# Substitutions in an antibody Fv against 60S ribosomal protein L27

The target was 60S ribosomal protein L27.

Target sequence: MVKFLKPGKVVILLSGRYAGKKAVIVQNKDDGSSLRPYGHAVVVGLSKEPRKVIRKISQKKQARRSSIKTFIKTVNYQHMMPTRYTLDVDLKNVISAEALETATKKTEARKEAKKLLEEKFKSGKNRWFFSKLRF

Starting Fv, numbered sequentially along each chain: VH: QVQLQQSGAELVKPGASVKLSCKASGYTFTIFAGYWVKQRPGQGLEWIGEINPPKKSRNFNEKFKSKATLTVDKSSSTAYMQLSSLTSEDSAVYYCTRENFLLYWGQGTLVTVSA VL: DIQMTQSPASLSVSVGETVTITCRASENIRVFLAWYQQKQGKSPQLLVYAPSIQADGVPSRFSGSGSGTQYSLKINSLQSEDFGSYYCQHYAPHGSTFGGGTKLEIK

The predicted pose of the binder on its target:
């Protein structure tokens, strides 16, 4: 069987603060942990999607339009909707369960994730991931 | 490949109980909640409830809370649904499914309640 | 509970025609909706979800759309194998509601 929930899989969150937001799986815990005795994953998602790049505006305005806001969350498998899409950004070296232990570590991890995802957006790849779902 | 193999057809009398099984294979049973769905002949689909194997947590459609009991056996990767106090309204095909997308459905078990 | 109102209940059309089936939710379900096809004597099969993402192996002639409370499944250039019943579903982690179904008959 092809593993359906794996690192790089794009999901939509079904509940919580970020319900309806797109995220990518970074680390799976298929057998759970002592604190979370159920299948779960660490995900990185977009709380604010980037805007289209316009070639004729200043470099400063382009940087602002292409900026994103990210979130990192540990999510129960039951609260995510997997999609067919994948995101080929290597986030595992930046994001781990340990990165969520303190506010300082989490902030650093979010900054690195933001940087990597903004680079991916500017490459023009994975357009569906960066588009905003409309309710 | 993911498979959900359901138990065979049941012919039962009103007032009795029946226990349906759904054996899962091709995935880690504890990752996903199992769902149960009812379909009466010539009619639509009704969600009955769910059970999450490692938590043993259950959620039910209110209509079915007193009708259905959901259990699992982790060692055999098998989910069970017991239907109690059967009436003709319980005659239906019953499906087990796996949560998330409902991509994977069992083949269905026909239950016929007849005097 | 959320109610899903699906229409039409039945439809008789010819091969090659375009069909649209609609589903209305009693409240905003965002994009948490799926469409299923069920052929006679078989279990349902997922077609599209969220609401426009096709499941693996589903022909491109099936497309979904909608948001909020209004959703549609469109079948372009209908094929003879497309007859059967179609259901919408509000897809949620701890509950689910199906529409009443649409029986599609080939004329």
């Amino acid at each position: 069987m092809v593993k359906f929930l794996k690192p790089g899989k794009v999901v939509i969150l079904l509940s919580g603060r970020y319900a309806g937001k797109k995220a990518v799986i970074v680390q799976n815990k298929d057998d759970g942990s002592s604190l979370r005795p159920y299948g779960h994953a660490v995900v990185v998602g977009l709380s604010k999607e980037p805007r289209k790049v316009i070639r004729k505006i200043s470099q400063k305005k382009q940087a602002r339009r292409s900026s994103i806001k990210t979130f990192i969350k540990t999510v129960n498998y039951q609260h995510m909707m997997p999609t067919r899409y994948t995101l080929d950004v290597d986030l595992k070296n930046v994001i781990s369960a340990e990165a969520l232990e303190t506010a300082t570590k989490k902030t650093e991890a979010r900054k690195e994730a933001k940087k990597l995802l903004e680079e991916k957006f500017k490459s023009g790849k994975n357009r569906w991931f960066f588009s905003k779902l409309r309710f | 490949q993911v498979q959900l193999q359901q138990s065979g057809a049941e012919l039962v009398k009103p007032g009795a109980s029946v226990k349906l099984s759904c054996k899962a294979s091709g995935y880690t049973f504890t990752i996903f909640a199992g769902y149960w769905v009812k379909q009466r002949p010539g009619q639509g689909l009704e969600w009955i409830g769910e059970i999450n194997p490692p938590k043993k947590s259950r959620n039910f459609n209110e209509k079915f809370k007193s009708k259905a009991t959901l259990t699992v056996d982790k060692s055999s990767s098998t989910a069970y649904m017991q239907l109690s106090s059967l009436t003709s309204e319980d005659s239906a095909v019953y499906y087990c499914t796996r949560e998330n997308f409902l991509l994977y459905w069992g083949q269905g078990t026909l239950v016929t309640v007849s005097a | 509970d959320i109610q899903m109102t699906q229409s039409p209940a039945s439809l008789s059309v010819s091969v090659g025609e375009t069909v649209t089936i609609t589903c209305r939710a009693s409240e905003n379900i965002r994009v948490f909706l799926a469409w299923y096809q069920q052929k006679q004597g078989k279990s349902p099969q997922l077609l599209v979800y969220a609401p426009s993402i096709q499941a693996d192996g589903v022909p491109s002639r099936f497309s979904g759309s909608g948001s909020g409370t209004q959703y549609s499944l469109k079948i372009n250039s209908l094929q003879s194998e497309d007859f059967g019943s179609y259901y919408c579903q509000h897809y949620a982690p701890h509950g689910s509601t199906f529409g009443g179904g649409t029986k599609l008959e080939i004329k």

All structures and binding effects described here were computed, and none was measured.

(1) The first mutant combined heavy-chain F101Q with light-chain H94Q and was predicted to destabilize binding relative to the starting design, which remained the baseline. Heavy-chain F101, in CDR-H3, had rested against target F4, M81 and P82, and glutamine kept F4 and P82 but lost M81. Light-chain H94 had hydrogen-bonded to target H79, whereas its replacement found no lasting partner. New contacts elsewhere, to target Y38 and the R84 backbone, apparently did not offset these losses.

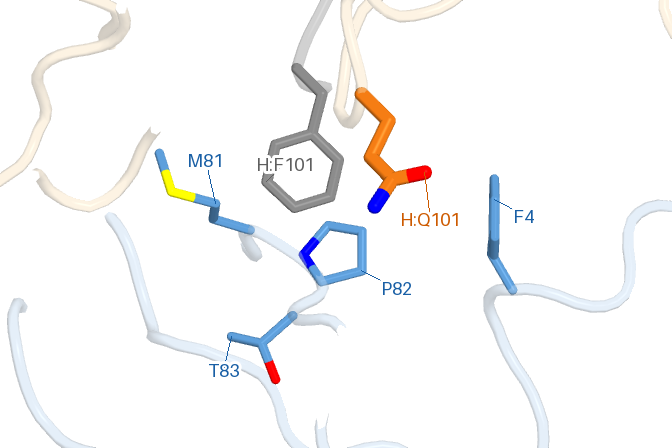
Heavy-chain F101Q is shown with the old side chain in gray, the new one in orange, and target F4, M81, P82 and T83 in blue. Dashes in these pictures mark polar contacts in a single prediction; the discussion ignores those that don't recur across predictions.

(2) Relative to the baseline, heavy-chain R98L with light-chain Y49R greatly weakened the predicted association, and the Fv could not be placed reliably on the target. Heavy-chain R98 had made no stable target contact, but light-chain Y49, a framework residue, had lain against target M81 and T83. Exchanging that ring for a flexible, charged side chain may have spoiled the packing, although losing the arginine could also have reshaped the base of CDR-H3.

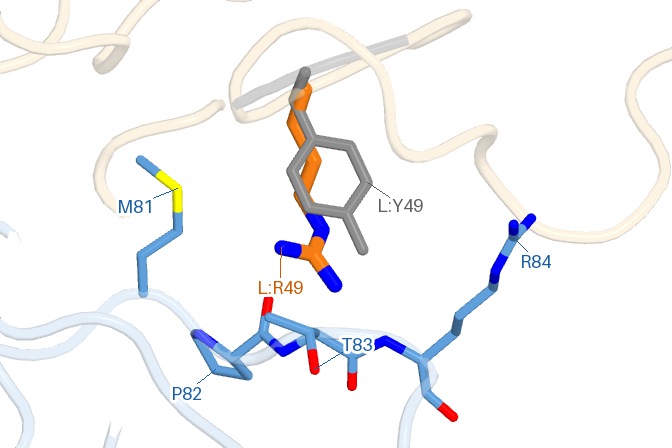
Light-chain Y49R is overlaid on the baseline pose beside target M81, P82, T83 and R84.

(3) Predicted affinity following heavy-chain F32N and light-chain R30K was higher, and this mutant became the baseline. Neither side chain at heavy-chain position 32 engaged the target consistently. Light-chain K30 still lay against target F135 but lacked the arginine's hydrogen bond to the A19 backbone. Elsewhere, heavy-chain N52 and P54 gained contacts with target Q78 and Y38, respectively, and light-chain Y49 bonded to the target R84 backbone. Hydrogen bonds to target Q78 and H79 disappeared, as did the contact of heavy-chain K55 with target Y38. This mixed exchange did not clearly explain the gain.

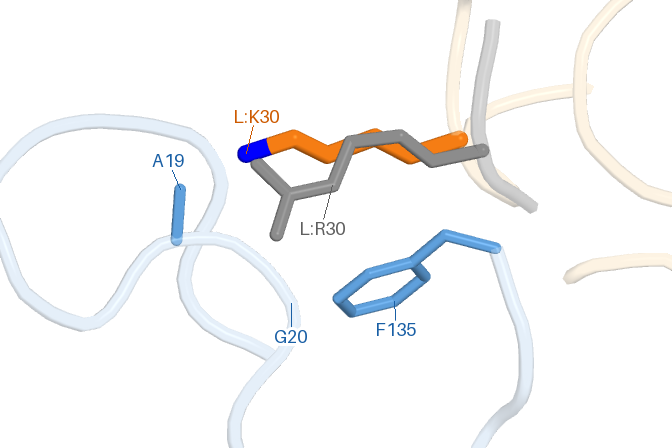
Light-chain R30K is shown with target A19, G20 and F135.

(4) The effect of heavy-chain N32F and A33S was to lower predicted affinity, and neither was kept. Both CDR-H1 positions had lacked stable contacts. The restored phenylalanine now leaned on target Y77 and the serine hydrogen-bonded to target Q78, while heavy-chain N52 lost its contact with Q78. The contacts gave no clear reason for the decline, but showed that adding local interactions need not improve a design.

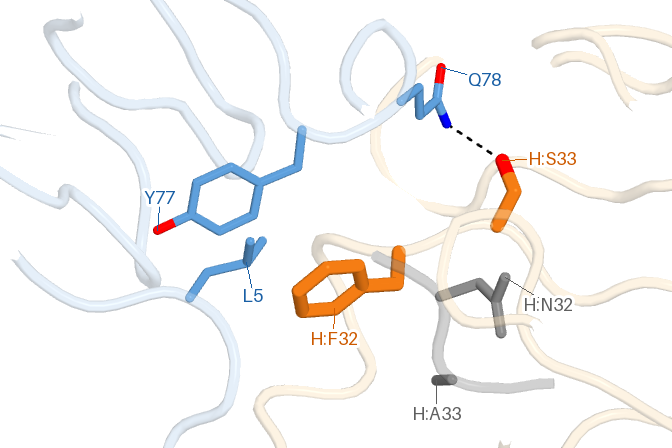
Heavy-chain N32F and A33S are shown with target L5, Y77 and Q78.

(5) When heavy-chain L103E and light-chain P93L were introduced into the baseline, predicted binding declined sharply, leaving no dependable model of the complex. Light-chain P93 had fitted against target L14 and H79, and its rigid ring may have held CDR-L3 in shape. Heavy-chain L103 had no persistent contact in this baseline but had touched target F4 in the starting design, so glutamate may have brought a charge too near a hydrophobic surface.

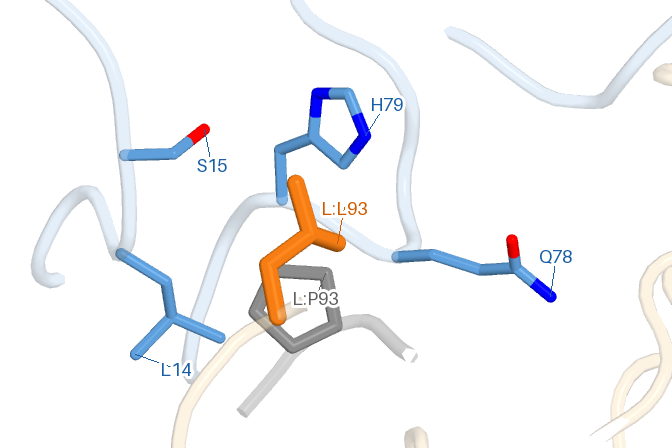
Light-chain P93L is shown with target L14, S15, Q78 and H79.

(6) The mutant carrying heavy-chain P54N and light-chain K30N was predicted to destabilize binding severely, and its position on the target was uncertain. Heavy-chain P54 had contacted target D31 and Y38, and light-chain K30 had contacted target F135. Both a proline ring and the long stem of lysine can offer nonpolar surface to an aromatic neighbour, which the short, polar asparagine probably supplied less well.

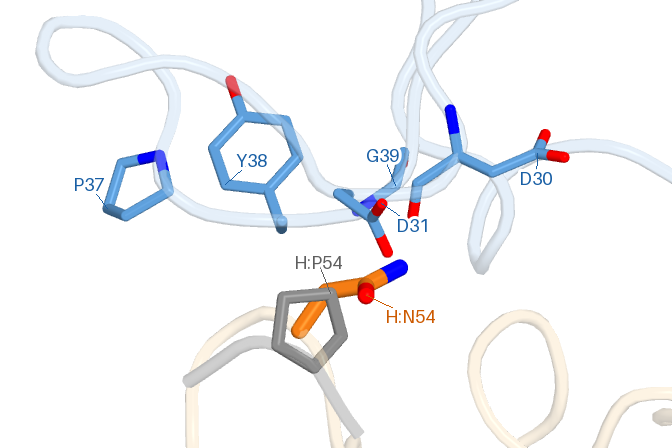
Heavy-chain P54N is overlaid on the baseline pose beside target D30, D31, P37 and Y38.

(7) Relative to the baseline, heavy-chain K55Y and L102P left the predicted association about the same and were not carried forward. Heavy-chain K55 had touched target P37, whereas tyrosine reached target Y38, N76 and Q78 and hydrogen-bonded to N76. Heavy-chain L102 had covered target F4, P82 and T83, and proline held none of these contacts. A gain in CDR-H2 may have cancelled a loss in CDR-H3.

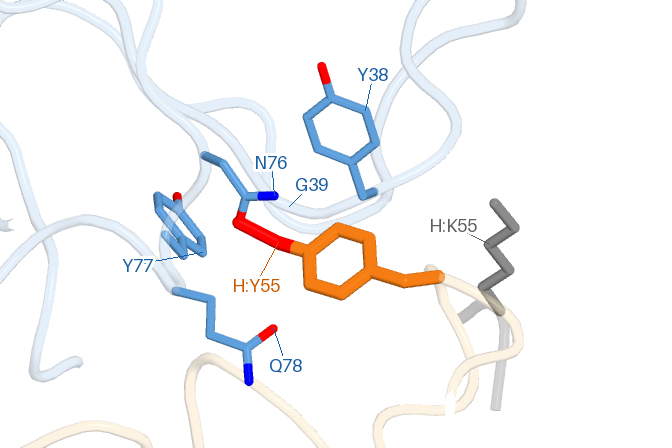
Heavy-chain K55Y is shown near target Y38, N76 and Q78, with the baseline Fv overlaid on the mutant's pose.

(8) Predicted affinity following heavy-chain F101D and L102G was much lower, and no reliable binding orientation emerged. In the baseline, the phenylalanine had met target M81 and the leucine had met target F4, P82 and T83. Aspartate would put a charge against this largely nonpolar patch, while glycine would remove a side chain and loosen the loop. Either could have undermined CDR-H3 packing.

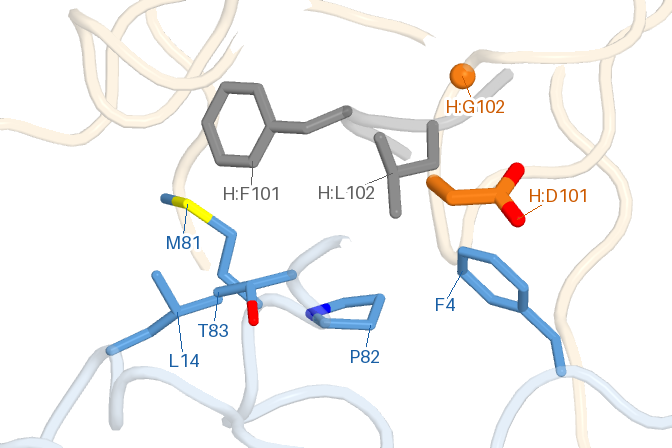
Heavy-chain F101D and L102G are overlaid on the baseline pose beside target F4, M81, P82 and T83.

(9) Together, heavy-chain G26N and T30F lowered predicted affinity substantially. Heavy-chain G26 had shared a backbone hydrogen bond with target V2, whereas asparagine only grazed target M1. Heavy-chain T30 had sat against target L5 and Y77, and the bulkier phenylalanine contacted target D30 instead. Small residues may have allowed CDR-H1 to lie closely along the target's N-terminal segment.

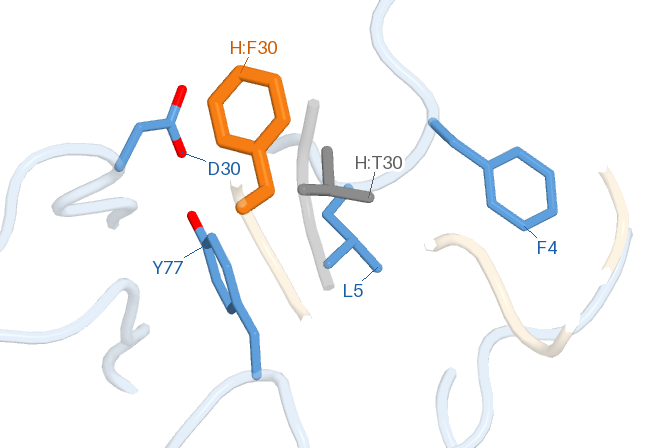
Heavy-chain T30F is shown with target F4, L5, D30 and Y77.

(10) When heavy-chain N59S and light-chain A50F were introduced, predicted binding fell steeply and the complex could not be modelled with confidence. Both original residues had made only marginal contacts, heavy-chain N59 with target Q78 and light-chain A50 with target I12 and M81. A phenyl ring might seem suited to those hydrophobic neighbours, but there may have been room for little more than a methyl group. A contribution from the serine could not be excluded.

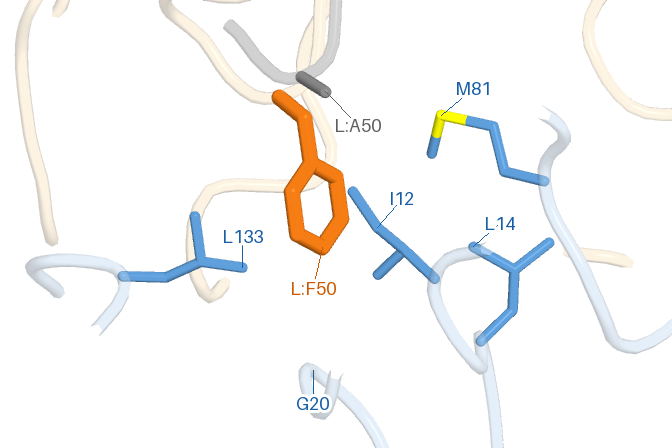
Light-chain A50F is shown with target I12, L14, G20, M81 and L133.

(11) The pairing of heavy-chain T28N with light-chain F32Y was predicted to be strongly destabilizing for binding. The backbone hydrogen bond between heavy-chain T28 and target V2 gave way to a glancing contact with target M1. Light-chain F32 had nestled against target L14, G20 and M81. Tyrosine kept the packing with L14 and hydrogen-bonded to the backbones of target L13, L14 and G20, but lost M81. The new bonds may not have repaid the cost of burying a hydroxyl, or the heavy-chain loss may have dominated.

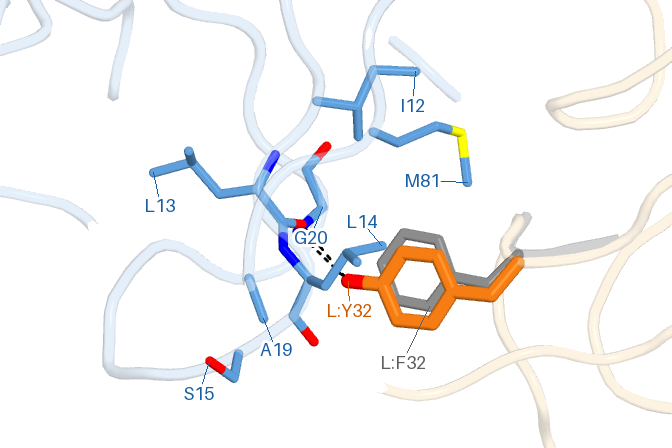
Light-chain F32Y is shown with target L13, L14, G20 and M81.

(12) Relative to the baseline, heavy-chain G26Y with light-chain F32Q weakened the predicted association markedly, and no trustworthy pose remained. Glutamine removed the aromatic face that had covered target L14, G20 and M81. Tyrosine replaced the glycine that had bonded to the target V2 backbone, perhaps disfavouring the loop conformation that this bond required.

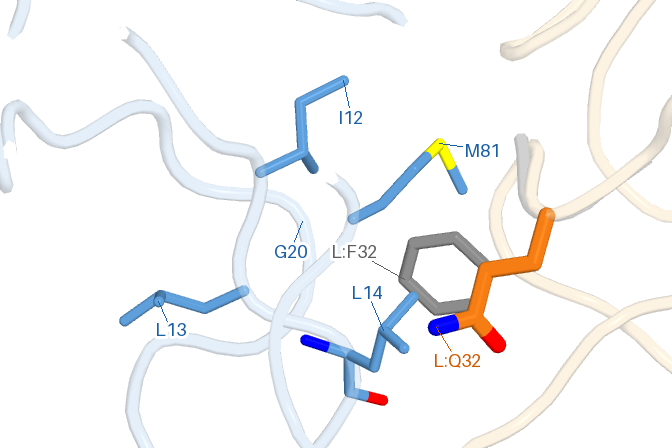
Light-chain F32Q is overlaid on the baseline pose beside target I12, L14, G20 and M81.

(13) Predicted affinity following light-chain F32Y and Y91N proved far lower, with the bound arrangement unresolved. Both original rings had pressed against target L14, and the phenylalanine had also reached target G20 and M81. Removing one ring and adding a hydroxyl to the other probably made this part of the Fv too polar or too loosely packed for the target leucine.

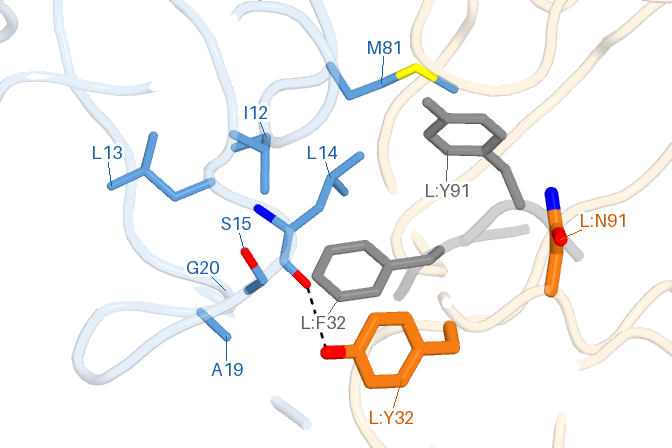
Light-chain F32Y and Y91N are shown with target L13, L14, G20 and M81.

(14) The effect of heavy-chain P54L and F101L was to raise predicted affinity, and this mutant became the baseline. Heavy-chain L54 kept the proline's contacts with target D31 and Y38. Heavy-chain L101 reached both target M81 and P82, where phenylalanine had reached only M81. Heavy-chain A33 and E50 gained packing and a hydrogen bond, respectively, with target Q78, while heavy-chain N52 lost its packing there. Heavy-chain K55 formed a backbone hydrogen bond with target P37. The leucines may have preserved nonpolar contact while letting the loops settle better, although their effects were not separated.

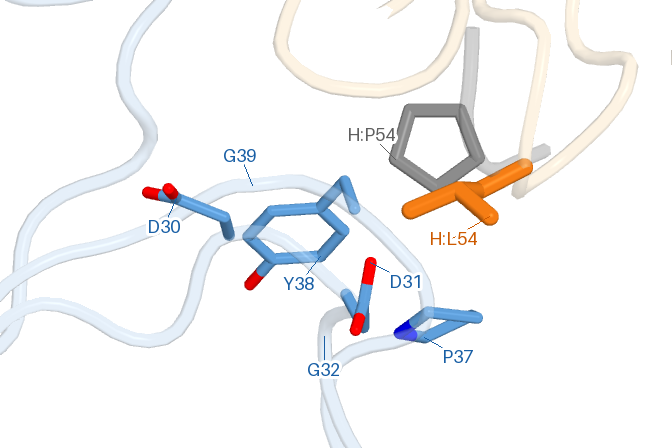
Heavy-chain P54L is shown with target D30, D31, P37 and Y38.

(15) When heavy-chain N32I and light-chain F32P were introduced into the new baseline, predicted binding dropped sharply and the Fv had no well-defined placement. Heavy-chain N32 had only brushed target L5, Y77 and Q78, whereas light-chain F32 had still covered target L14, G20 and M81. Proline probably could not fill the space left by the phenyl ring and may also have distorted CDR-L1. The isoleucine's share was unknown.

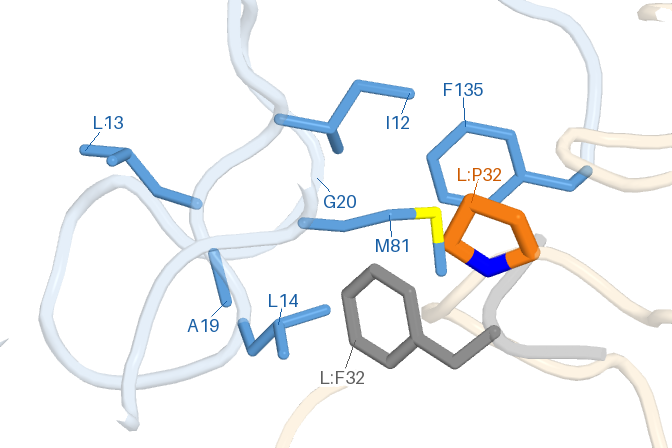
Light-chain F32P is shown with target L14, G20, M81 and F135.

(16) The mutant with heavy-chain Y35T and L54Y was predicted to destabilize binding and was not kept. Threonine lost the slight contact that heavy-chain Y35 had made with target Q78. Heavy-chain Y54 retained target Y38 but exchanged D31 for P37. Heavy-chain I31 and A33 lost their contacts with target D30 and Q78, respectively, and the backbone bond from heavy-chain K55 to target P37 disappeared. The larger ring at position 54, or the space opened at position 35, may have shifted both loops.

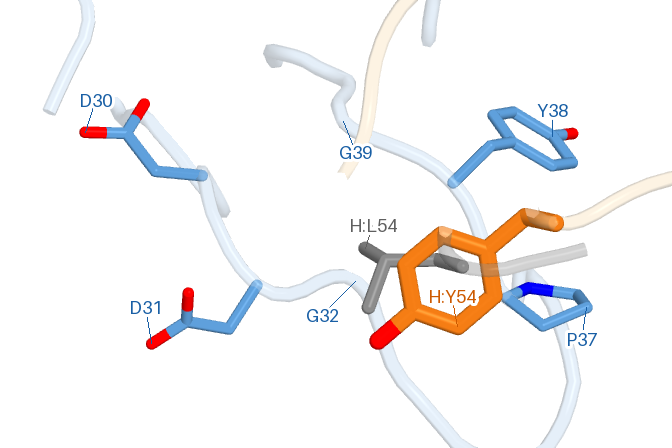
Heavy-chain L54Y is shown with target D30, D31, P37 and Y38.

The best design overall was mutant 14, which carried heavy-chain F32N, P54L and F101L and light-chain R30K. It was predicted to bind far better than the starting Fv, and its interface was modelled with moderate confidence.

Final Fv: VH: QVQLQQSGAELVKPGASVKLSCKASGYTFTINAGYWVKQRPGQGLEWIGEINPLKKSRNFNEKFKSKATLTVDKSSSTAYMQLSSLTSEDSAVYYCTRENLLLYWGQGTLVTVSA VL: DIQMTQSPASLSVSVGETVTITCRASENIKVFLAWYQQKQGKSPQLLVYAPSIQADGVPSRFSGSGSGTQYSLKINSLQSEDFGSYYCQHYAPHGSTFGGGTKLEIK

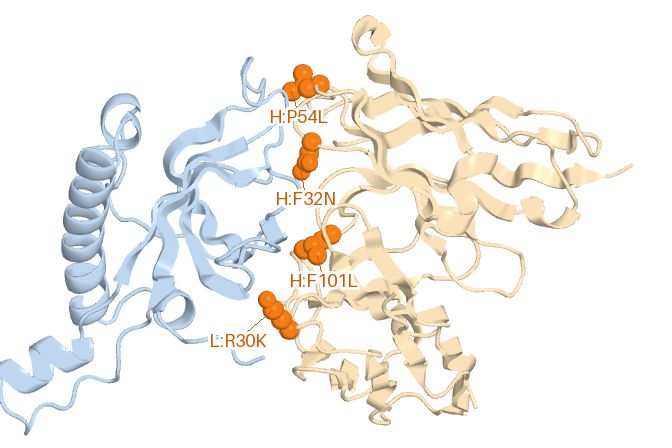
The final complex is shown with the target in pale blue, the Fv in pale orange, and the side chains that differ from the start as orange spheres.

The predictions favored nonpolar coverage of target F4, L14, M81 and P82, although paired substitutions left each positional preference an inference. In the light chain, the rings of F32, Y91 and P93 surrounded target L14, Y49 covered target M81 to T83, and I53 extended the contact to target Y85 and W128. Heavy-chain CDR-H3 fared best with leucines at positions 101 to 103. Around this core, the models favored a medium-sized aliphatic residue at heavy-chain position 54 beside target Y38, and a long side chain such as lysine at light-chain position 30 beside target F135. Polar residues supplied hydrogen bonds: heavy-chain E50 and N52 to target Q78, heavy-chain N100 to the target Y77 and M80 backbones, and light-chain H94 to target H79.

The predictions disfavored mutants that put polar or acidic residues at heavy-chain positions 101 or 103, replaced heavy-chain G26, T28 or T30 near the target's N-terminus, or added bulk at light-chain A50. Every mutant that replaced light-chain F32 was predicted to bind far worse, even when the replacement added hydrogen bonds.